Scientist: The target is ribosome-binding factor A from unclassified Acidobacteriota: MRERGHRAERVAELIREELGELLQCEVKDPRVGFATVIAVHVSADMRTARVAVSILGDESQKKQSMEGLASARNYLRHELAQRLGLRHVPAMVFELDRTEESAQRIEELLRQSRNKP

The starting nanobody, numbered sequentially like the target, is: EVQLLESGGGLVQPGGSLRLSCAASGRTDSLRAMGWFRQAPGKGREFVATIPLRSGTTYYGDSVKGRFTISRDNSKNTAYLQMNSLRAEDTAVYYCAAAPRLSPDWDLPESYDYWGQGTQVTVSS

Co-folded model of the target and the binder:
Amino acid sequence: MRERGHRAERVAELIREELGELLQCEVKDPRVGFATVIAVHVSADMRTARVAVSILGDESQKKQSMEGLASARNYLRHELAQRLGLRHVPAMVFELDRTEESAQRIEELLRQSRNKP
Amino acid sequence: EVQLLESGGGLVQPGGSLRLSCAASGRTDSLRAMGWFRQAPGKGREFVATIPLRSGTTYYGDSVKGRFTISRDNSKNTAYLQMNSLRAEDTAVYYCAAAPRLSPDWDLPESYDYWGQGTQVTVSS
């Protein structure tokens, strides 16, 4: 990977890995433990990180987990700043990823019954 | 405040394998990444591999991807480099490097604060 506009992608990769570890190990709200970081996209100006999360559970559990993530956002941003040594950690926006995980699992079960995609 | 000691270098035939170790001592609880660089005679330092110590995600230079594997032992603060399918162009002094913070420039030597003295790897028939 070269530095020709790939810095945002590298920062996103580091955020994805370190945030995943933070959510498992450091956040005290147990609702967040059901969340898995799927992808992180950092804007070209490095100001915003859009964080796609997958949450195991029903709609009530998904809502509670998203609320837990939102309430922990400032803590998580502070911890990432320490781990990454960034002067400016992108502001995080958490998004629930419903289509990739849920749809793929449902479609794989249906495909295993010999339906076409 | 952190000292790095490499071991495991030596002479090996093409196609062979070696395992390098880097033991960190001193204030190792501050470390967040460990990695390997190499330097062949008359060349600059080339990035080989790095591992963020908490997440364990690995990154590799293009010339070694698929042949080398970096790993770590958190309880000993030791990084390992398993080198397989060695070639003559892998001949170099291999340096262990470590940093107290992660950097998106993990492939640049400037991102690392601590360095070992190096261990020679020679691949020759």

Colleague: All structures here are generated by a model, and the effects on binding are predicted from them rather than measured.

Scientist: What does R101K do in the binder's CDR3, where arginine rests against the target's G85?

Colleague: Predicted affinity rises, and this mutant becomes the incumbent, the design to build on. Lysine lies along target residues R83, L84 and G85. It keeps the positive charge, and its slimmer tip may fit more easily where the target's helix gives way to a loop.

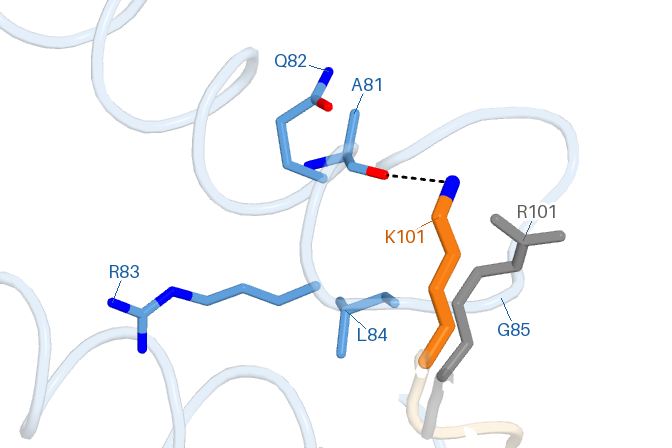
R101K beside target residues A81 to G85, with the old side chain gray, the new one orange and the target blue. Each close-up shows one of several predicted models, with close polar atoms joined by dashes; only those that persist from model to model count as bonds in the text.

Scientist: Next door, the binder's L102 touches target L14, E18 and L84, and forms backbone-to-backbone hydrogen bonds with R83 and G85. What about L102I?

Colleague: The modelled interface improves, so the mutation is kept. Isoleucine has the same partners, but the binder's CDR2 adjusts: R54 gains a salt bridge to target E26, Y59 meets target L14, and S55 switches its hydrogen bond from target E17 to E18. The benefit may therefore be indirect.

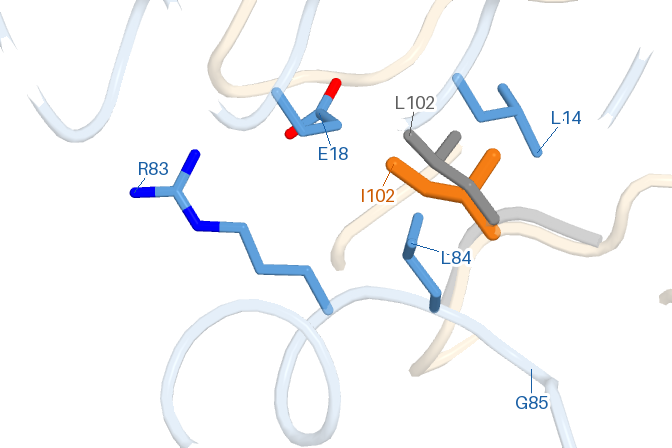
L102I with target residues L14, E18 and R83 to G85.

Scientist: In CDR1, R32 only grazes the target's R83. How does R32V fare?

Colleague: It is far less likely to bind, by the model, and the incumbent stays. No reliable placement on the target emerges, which the loss of so faint a contact doesn't explain.

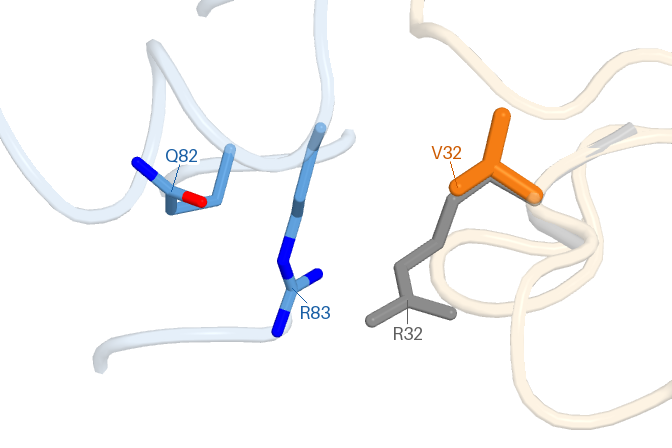
R32V laid onto the earlier design's pose, near target Q82 and R83.

Scientist: And R32S, replacing that same arginine with serine?

Colleague: That is expected to be a stronger binder, and it is carried forward. Serine just brushes target Q82 and R83, while the binder's R54 loses its bridge to target E26. These contacts don't account for the gain. Perhaps a small polar residue suits the loop's conformation better than long arginine or branched, hydrophobic valine.

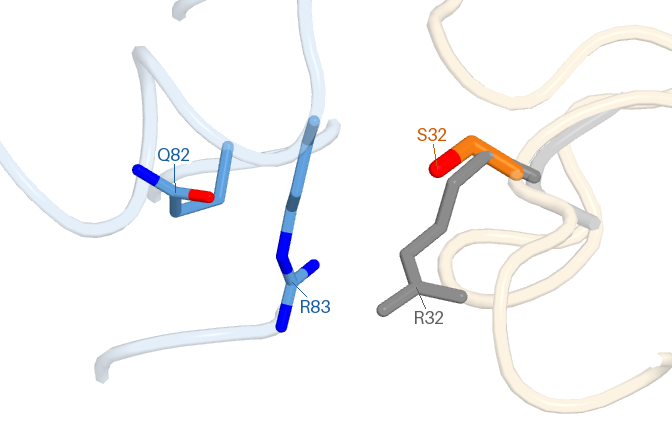
R32S near target Q82 and R83.

Scientist: The binder's K101 now hydrogen-bonds to the backbone of target A81 and lies along Q82 to G85. What happens with K101D?

Colleague: Predicted affinity falls sharply, so lysine stays. The model finds no convincing complex. The end of a helix exposes backbone carbonyls that favor a nearby positive charge, so a short, negative aspartate is probably a poor match here.

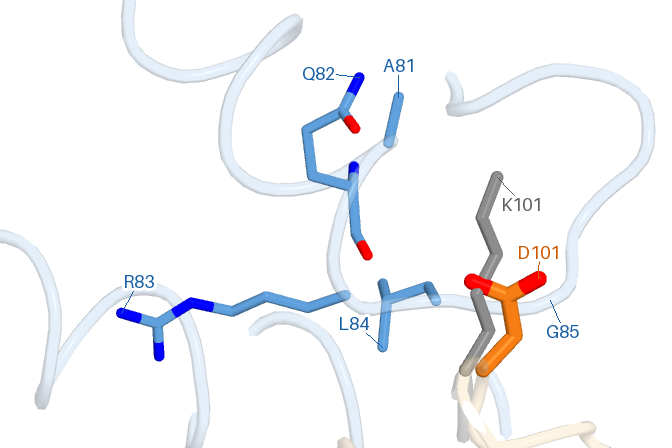
K101D laid onto the earlier design's pose, beside target A81 to G85.

Scientist: P104 in CDR3 nestles among target R7, V11, L14 and L86, with a backbone hydrogen bond to R10. What does P104Y do?

Colleague: It underperforms the incumbent by a wide margin in silico and is dropped. There is no dependable pose to inspect. Tyrosine may be too bulky for this largely hydrophobic patch, and it also removes proline's restraint on the loop.

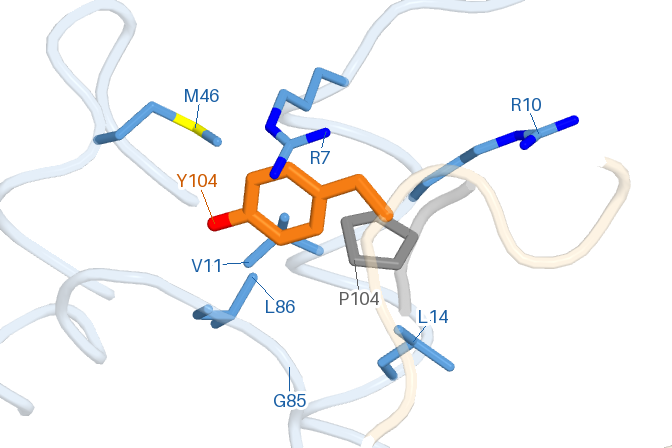
P104Y laid onto the earlier design's pose, among target R7, R10, V11, L14 and L86.

Scientist: What about P104E, facing that same patch with its two arginines?

Colleague: It is expected to be a much weaker binder, and proline is retained. Despite the positive charges nearby, this mutant cannot be placed with confidence either. Together, the two replacements suggest that the site depends on proline's compact, nonpolar ring or the backbone shape it imposes.

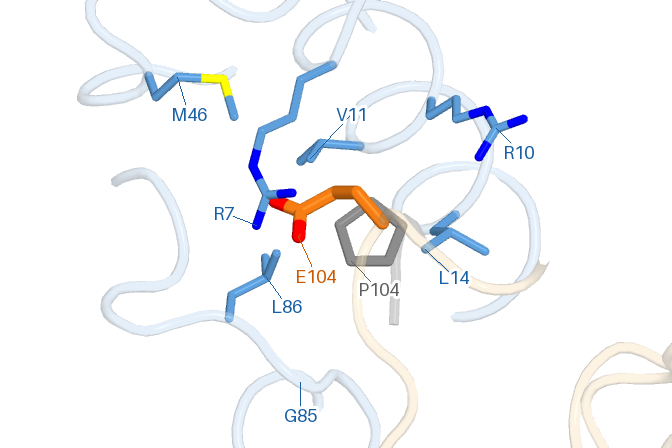
P104E laid onto the earlier design's pose, among target R7, R10, V11, L14 and L86.

Scientist: S55 in CDR2 touches target E17 and hydrogen-bonds to E18. How does S55T compare?

Colleague: Predicted affinity is about level, so the incumbent stands. Threonine touches both glutamates without that hydrogen bond. The binder's Y59 also loses target E13 and L14, and its I102 loses target L84. The contacts don't show why these losses cost so little.

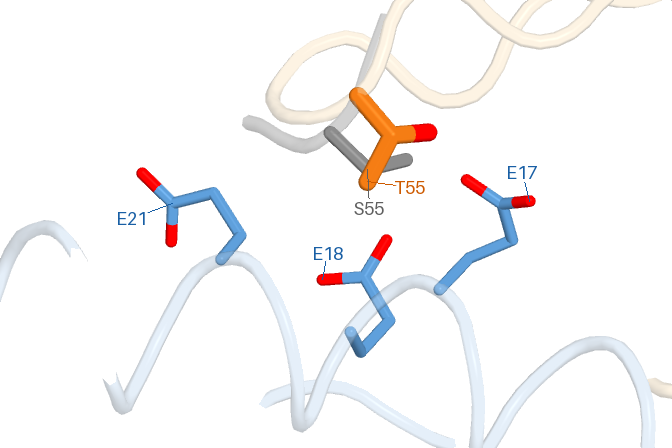
S55T with target E17, E18 and E21.

Scientist: The binder's I102 sits against target L14, E18 and L84. What if I102V shortens it by one carbon?

Colleague: The modelled interface deteriorates, and isoleucine stays. Valine keeps both backbone bonds and the contact with target L14, but no longer reaches E18 or L84. The binder's S55 also loses its bond to target E18. The extra carbon probably helps span the space between the target's two leucines.

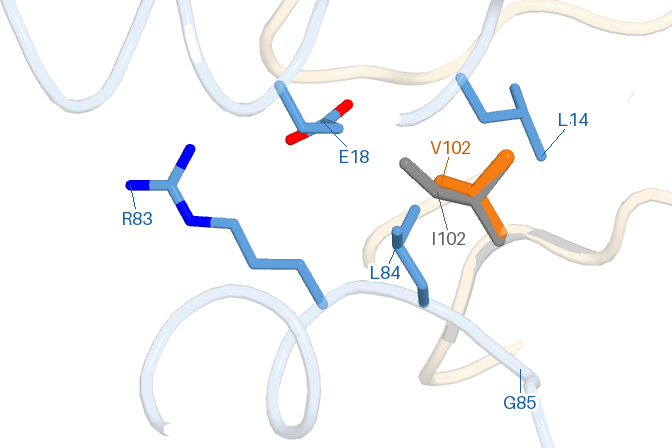
I102V with target L14, E18 and R83 to G85.

Scientist: And I102L, putting leucine back among those neighbors?

Colleague: It performs about equally in silico and isn't adopted. Leucine makes the same contacts. Elsewhere in the binder, R54 bridges to target E18 as S55 lets go of it, and Y59 trades target L14 for a hydrogen bond to E17. Isoleucine's earlier advantage isn't evident now that the binder carries S32, so either side chain seems to fill the space.

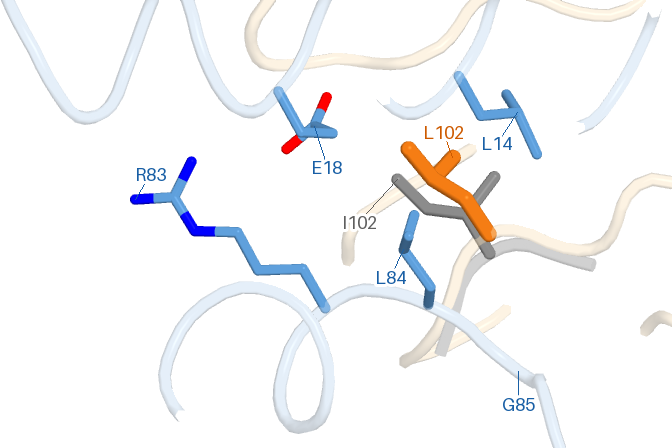
I102L with target L14, E18 and R83 to G85.

Scientist: What does K101H do to the binder, given lysine's bond to target A81 and its contacts from Q82 to G85?

Colleague: This mutant is less likely to bind, by the model, and is set aside. Histidine touches only target L84 and G85, and the binder's P104 loses target R7. A shorter, mostly neutral ring probably lacks the reach and charge to engage the helix end.

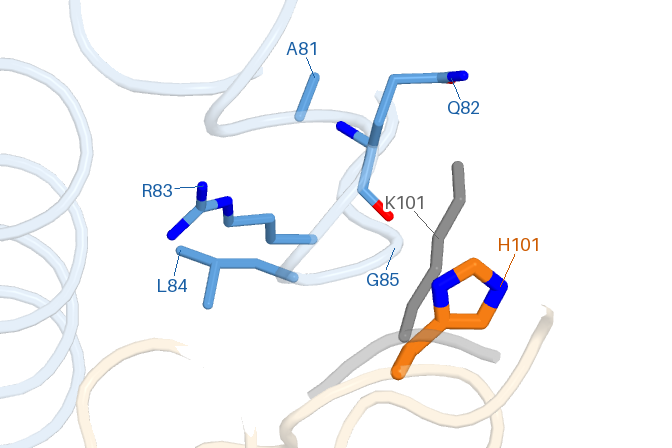
K101H beside target A81 to G85.

Scientist: L108 in CDR3 scarcely reaches the target's R2. What comes of L108Y?

Colleague: Predicted affinity hardly moves, so leucine remains. Tyrosine does settle against target R2, but that residue lies in a loop at the start of the chain, where an added contact may be worth little.

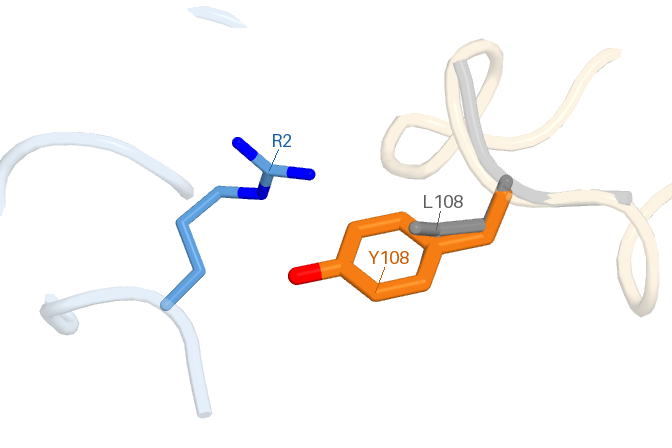
L108Y next to target R2.

Scientist: T57 in CDR2 both touches and hydrogen-bonds to target E17. How about T57I?

Colleague: The modelled interface is about as good as before, and the incumbent is unchanged. Isoleucine still leans on target E17 but has no hydroxyl to bond with it, suggesting that this hydrogen bond contributes little.

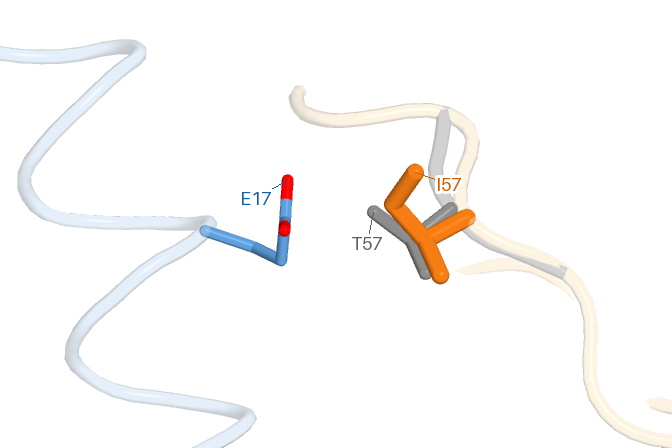
T57I next to target E17.

Scientist: What if K101R restores the binder's arginine, replacing the lysine that bonds to target A81?

Colleague: It is about as likely to bind, by the model, and lysine is kept. Arginine covers target R83 to G85, without the A81 bond or the Q82 contact. That is more than it touched in the starting design, which may explain why lysine's lead has faded. Both offer a long, positive side chain, unlike histidine or aspartate.

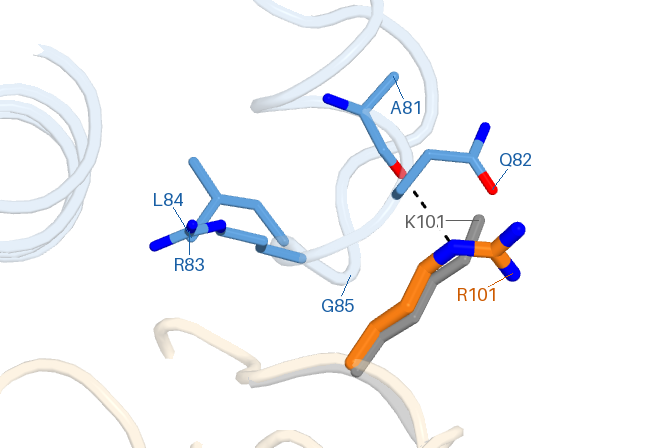
K101R beside target A81 to G85.

Scientist: I102N puts a polar amide where the binder's isoleucine meets target L14, E18 and L84. What is the result?

Colleague: Predicted affinity falls steeply, and the mutation is discarded. Asparagine hydrogen-bonds to target E18, but loses the packing on both leucines and the backbone bond to G85, keeping the one to R83. The binder's CDR2 contacts rearrange too, with Y59 leaving target L14. New polar bonds apparently cannot replace the hydrophobic fit.

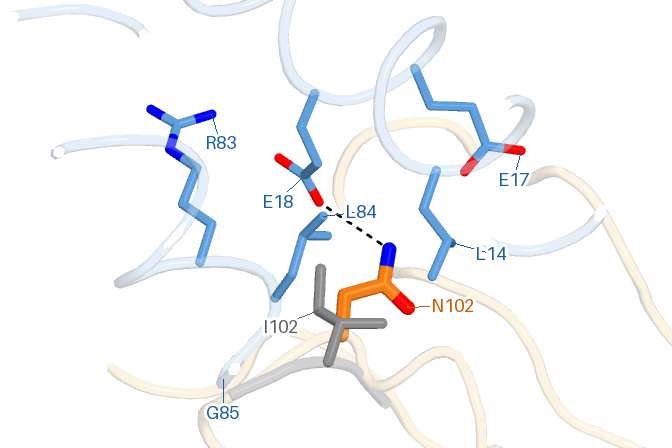
I102N with target L14, E17, E18 and R83 to G85.

Scientist: R54 in CDR2 contacts target E21 and R83, placing two positive charges close together. What does R54H change?

Colleague: It roughly ties with the incumbent in silico, so arginine stays. Histidine touches only target R83. Any relief from charge repulsion may be offset by losing the contact with E21.

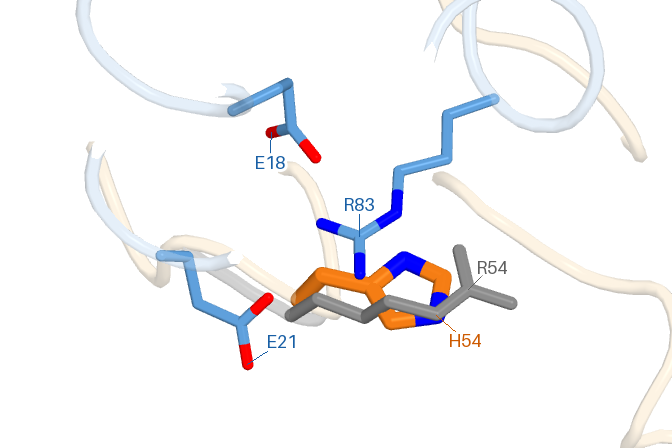
R54H with target E18, E21 and R83.

Scientist: And S55L, where the binder's serine touches target E17 and bonds to E18?

Colleague: The modelled interface deteriorates badly, and serine is retained. Leucine touches target E17 alone. The binder's Y59 and I102 lose target L14 and L84 respectively, although its R54, Y59 and D105 gain contacts elsewhere. Threonine tolerates similar losses, so the likelier problem is leucine's greasy bulk beside the target's glutamates.

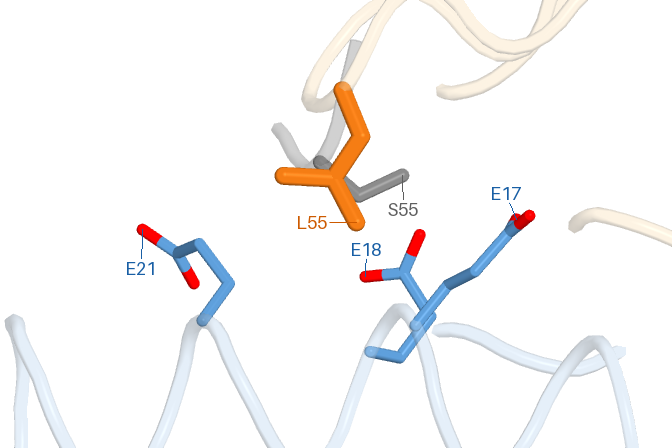
S55L with target E17, E18 and E21.

Scientist: D107 in CDR3 forms salt bridges with target R2 and R10. What does D107Y do?

Colleague: Predicted affinity holds roughly steady, and the incumbent stays. Tyrosine only skims target R10, and the binder's Y59 loses target E13. However, the binder's D105 picks up a salt bridge to target R10, which may compensate for the missing aspartate.

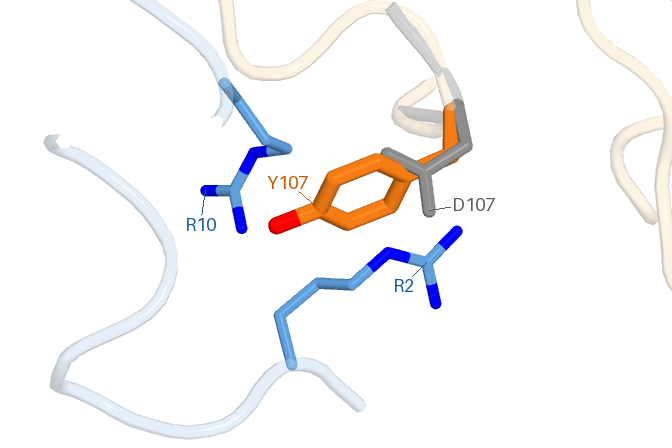
D107Y with target R2 and R10.

Scientist: Which design comes out best overall?

Colleague: The one carrying R32S, R101K and L102I. It has a confidently modelled interface and is expected to be a far stronger binder than the starting nanobody: EVQLLESGGGLVQPGGSLRLSCAASGRTDSLSAMGWFRQAPGKGREFVATIPLRSGTTYYGDSVKGRFTISRDNSKNTAYLQMNSLRAEDTAVYYCAAAPKISPDWDLPESYDYWGQGTQVTVSS

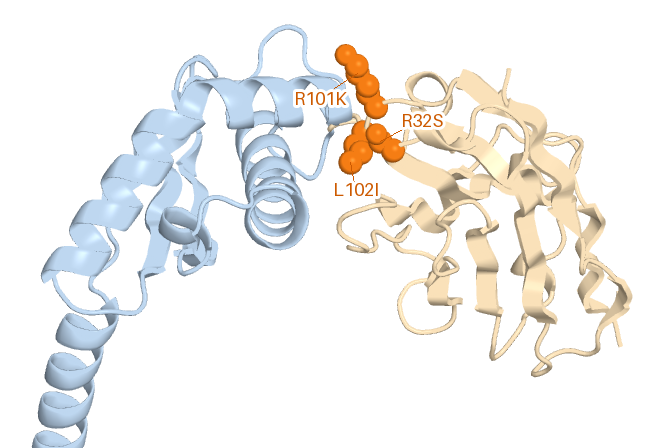
The whole final complex, with the target pale blue, the binder pale orange and the side chains that differ from the start as orange spheres.

Scientist: So what does this target want from a binder?

Colleague: The predictions favor a CDR3 anchored at three positions. Position 101 suits a long, positive side chain along target A81 to G85. Position 102 suits isoleucine or leucine between target L14 and L84, with its backbone bonded to R83 and G85. At 104, proline is favored against target V11, L14 and L86. Nearby, the binder's D105 pairs with target R7 and its W106 covers target R10 and L14, though neither is tested by mutation.

Outside CDR3, the predictions favor serine at binder position 32, and serine or threonine at 55, facing target E17 and E18. Binder positions 54, 57, 107 and 108 each tolerate the one replacement tried. By the model, the things to avoid are aspartate or histidine at 101, a shorter or polar side chain at 102, tyrosine or glutamate at 104, leucine at 55 and valine at 32.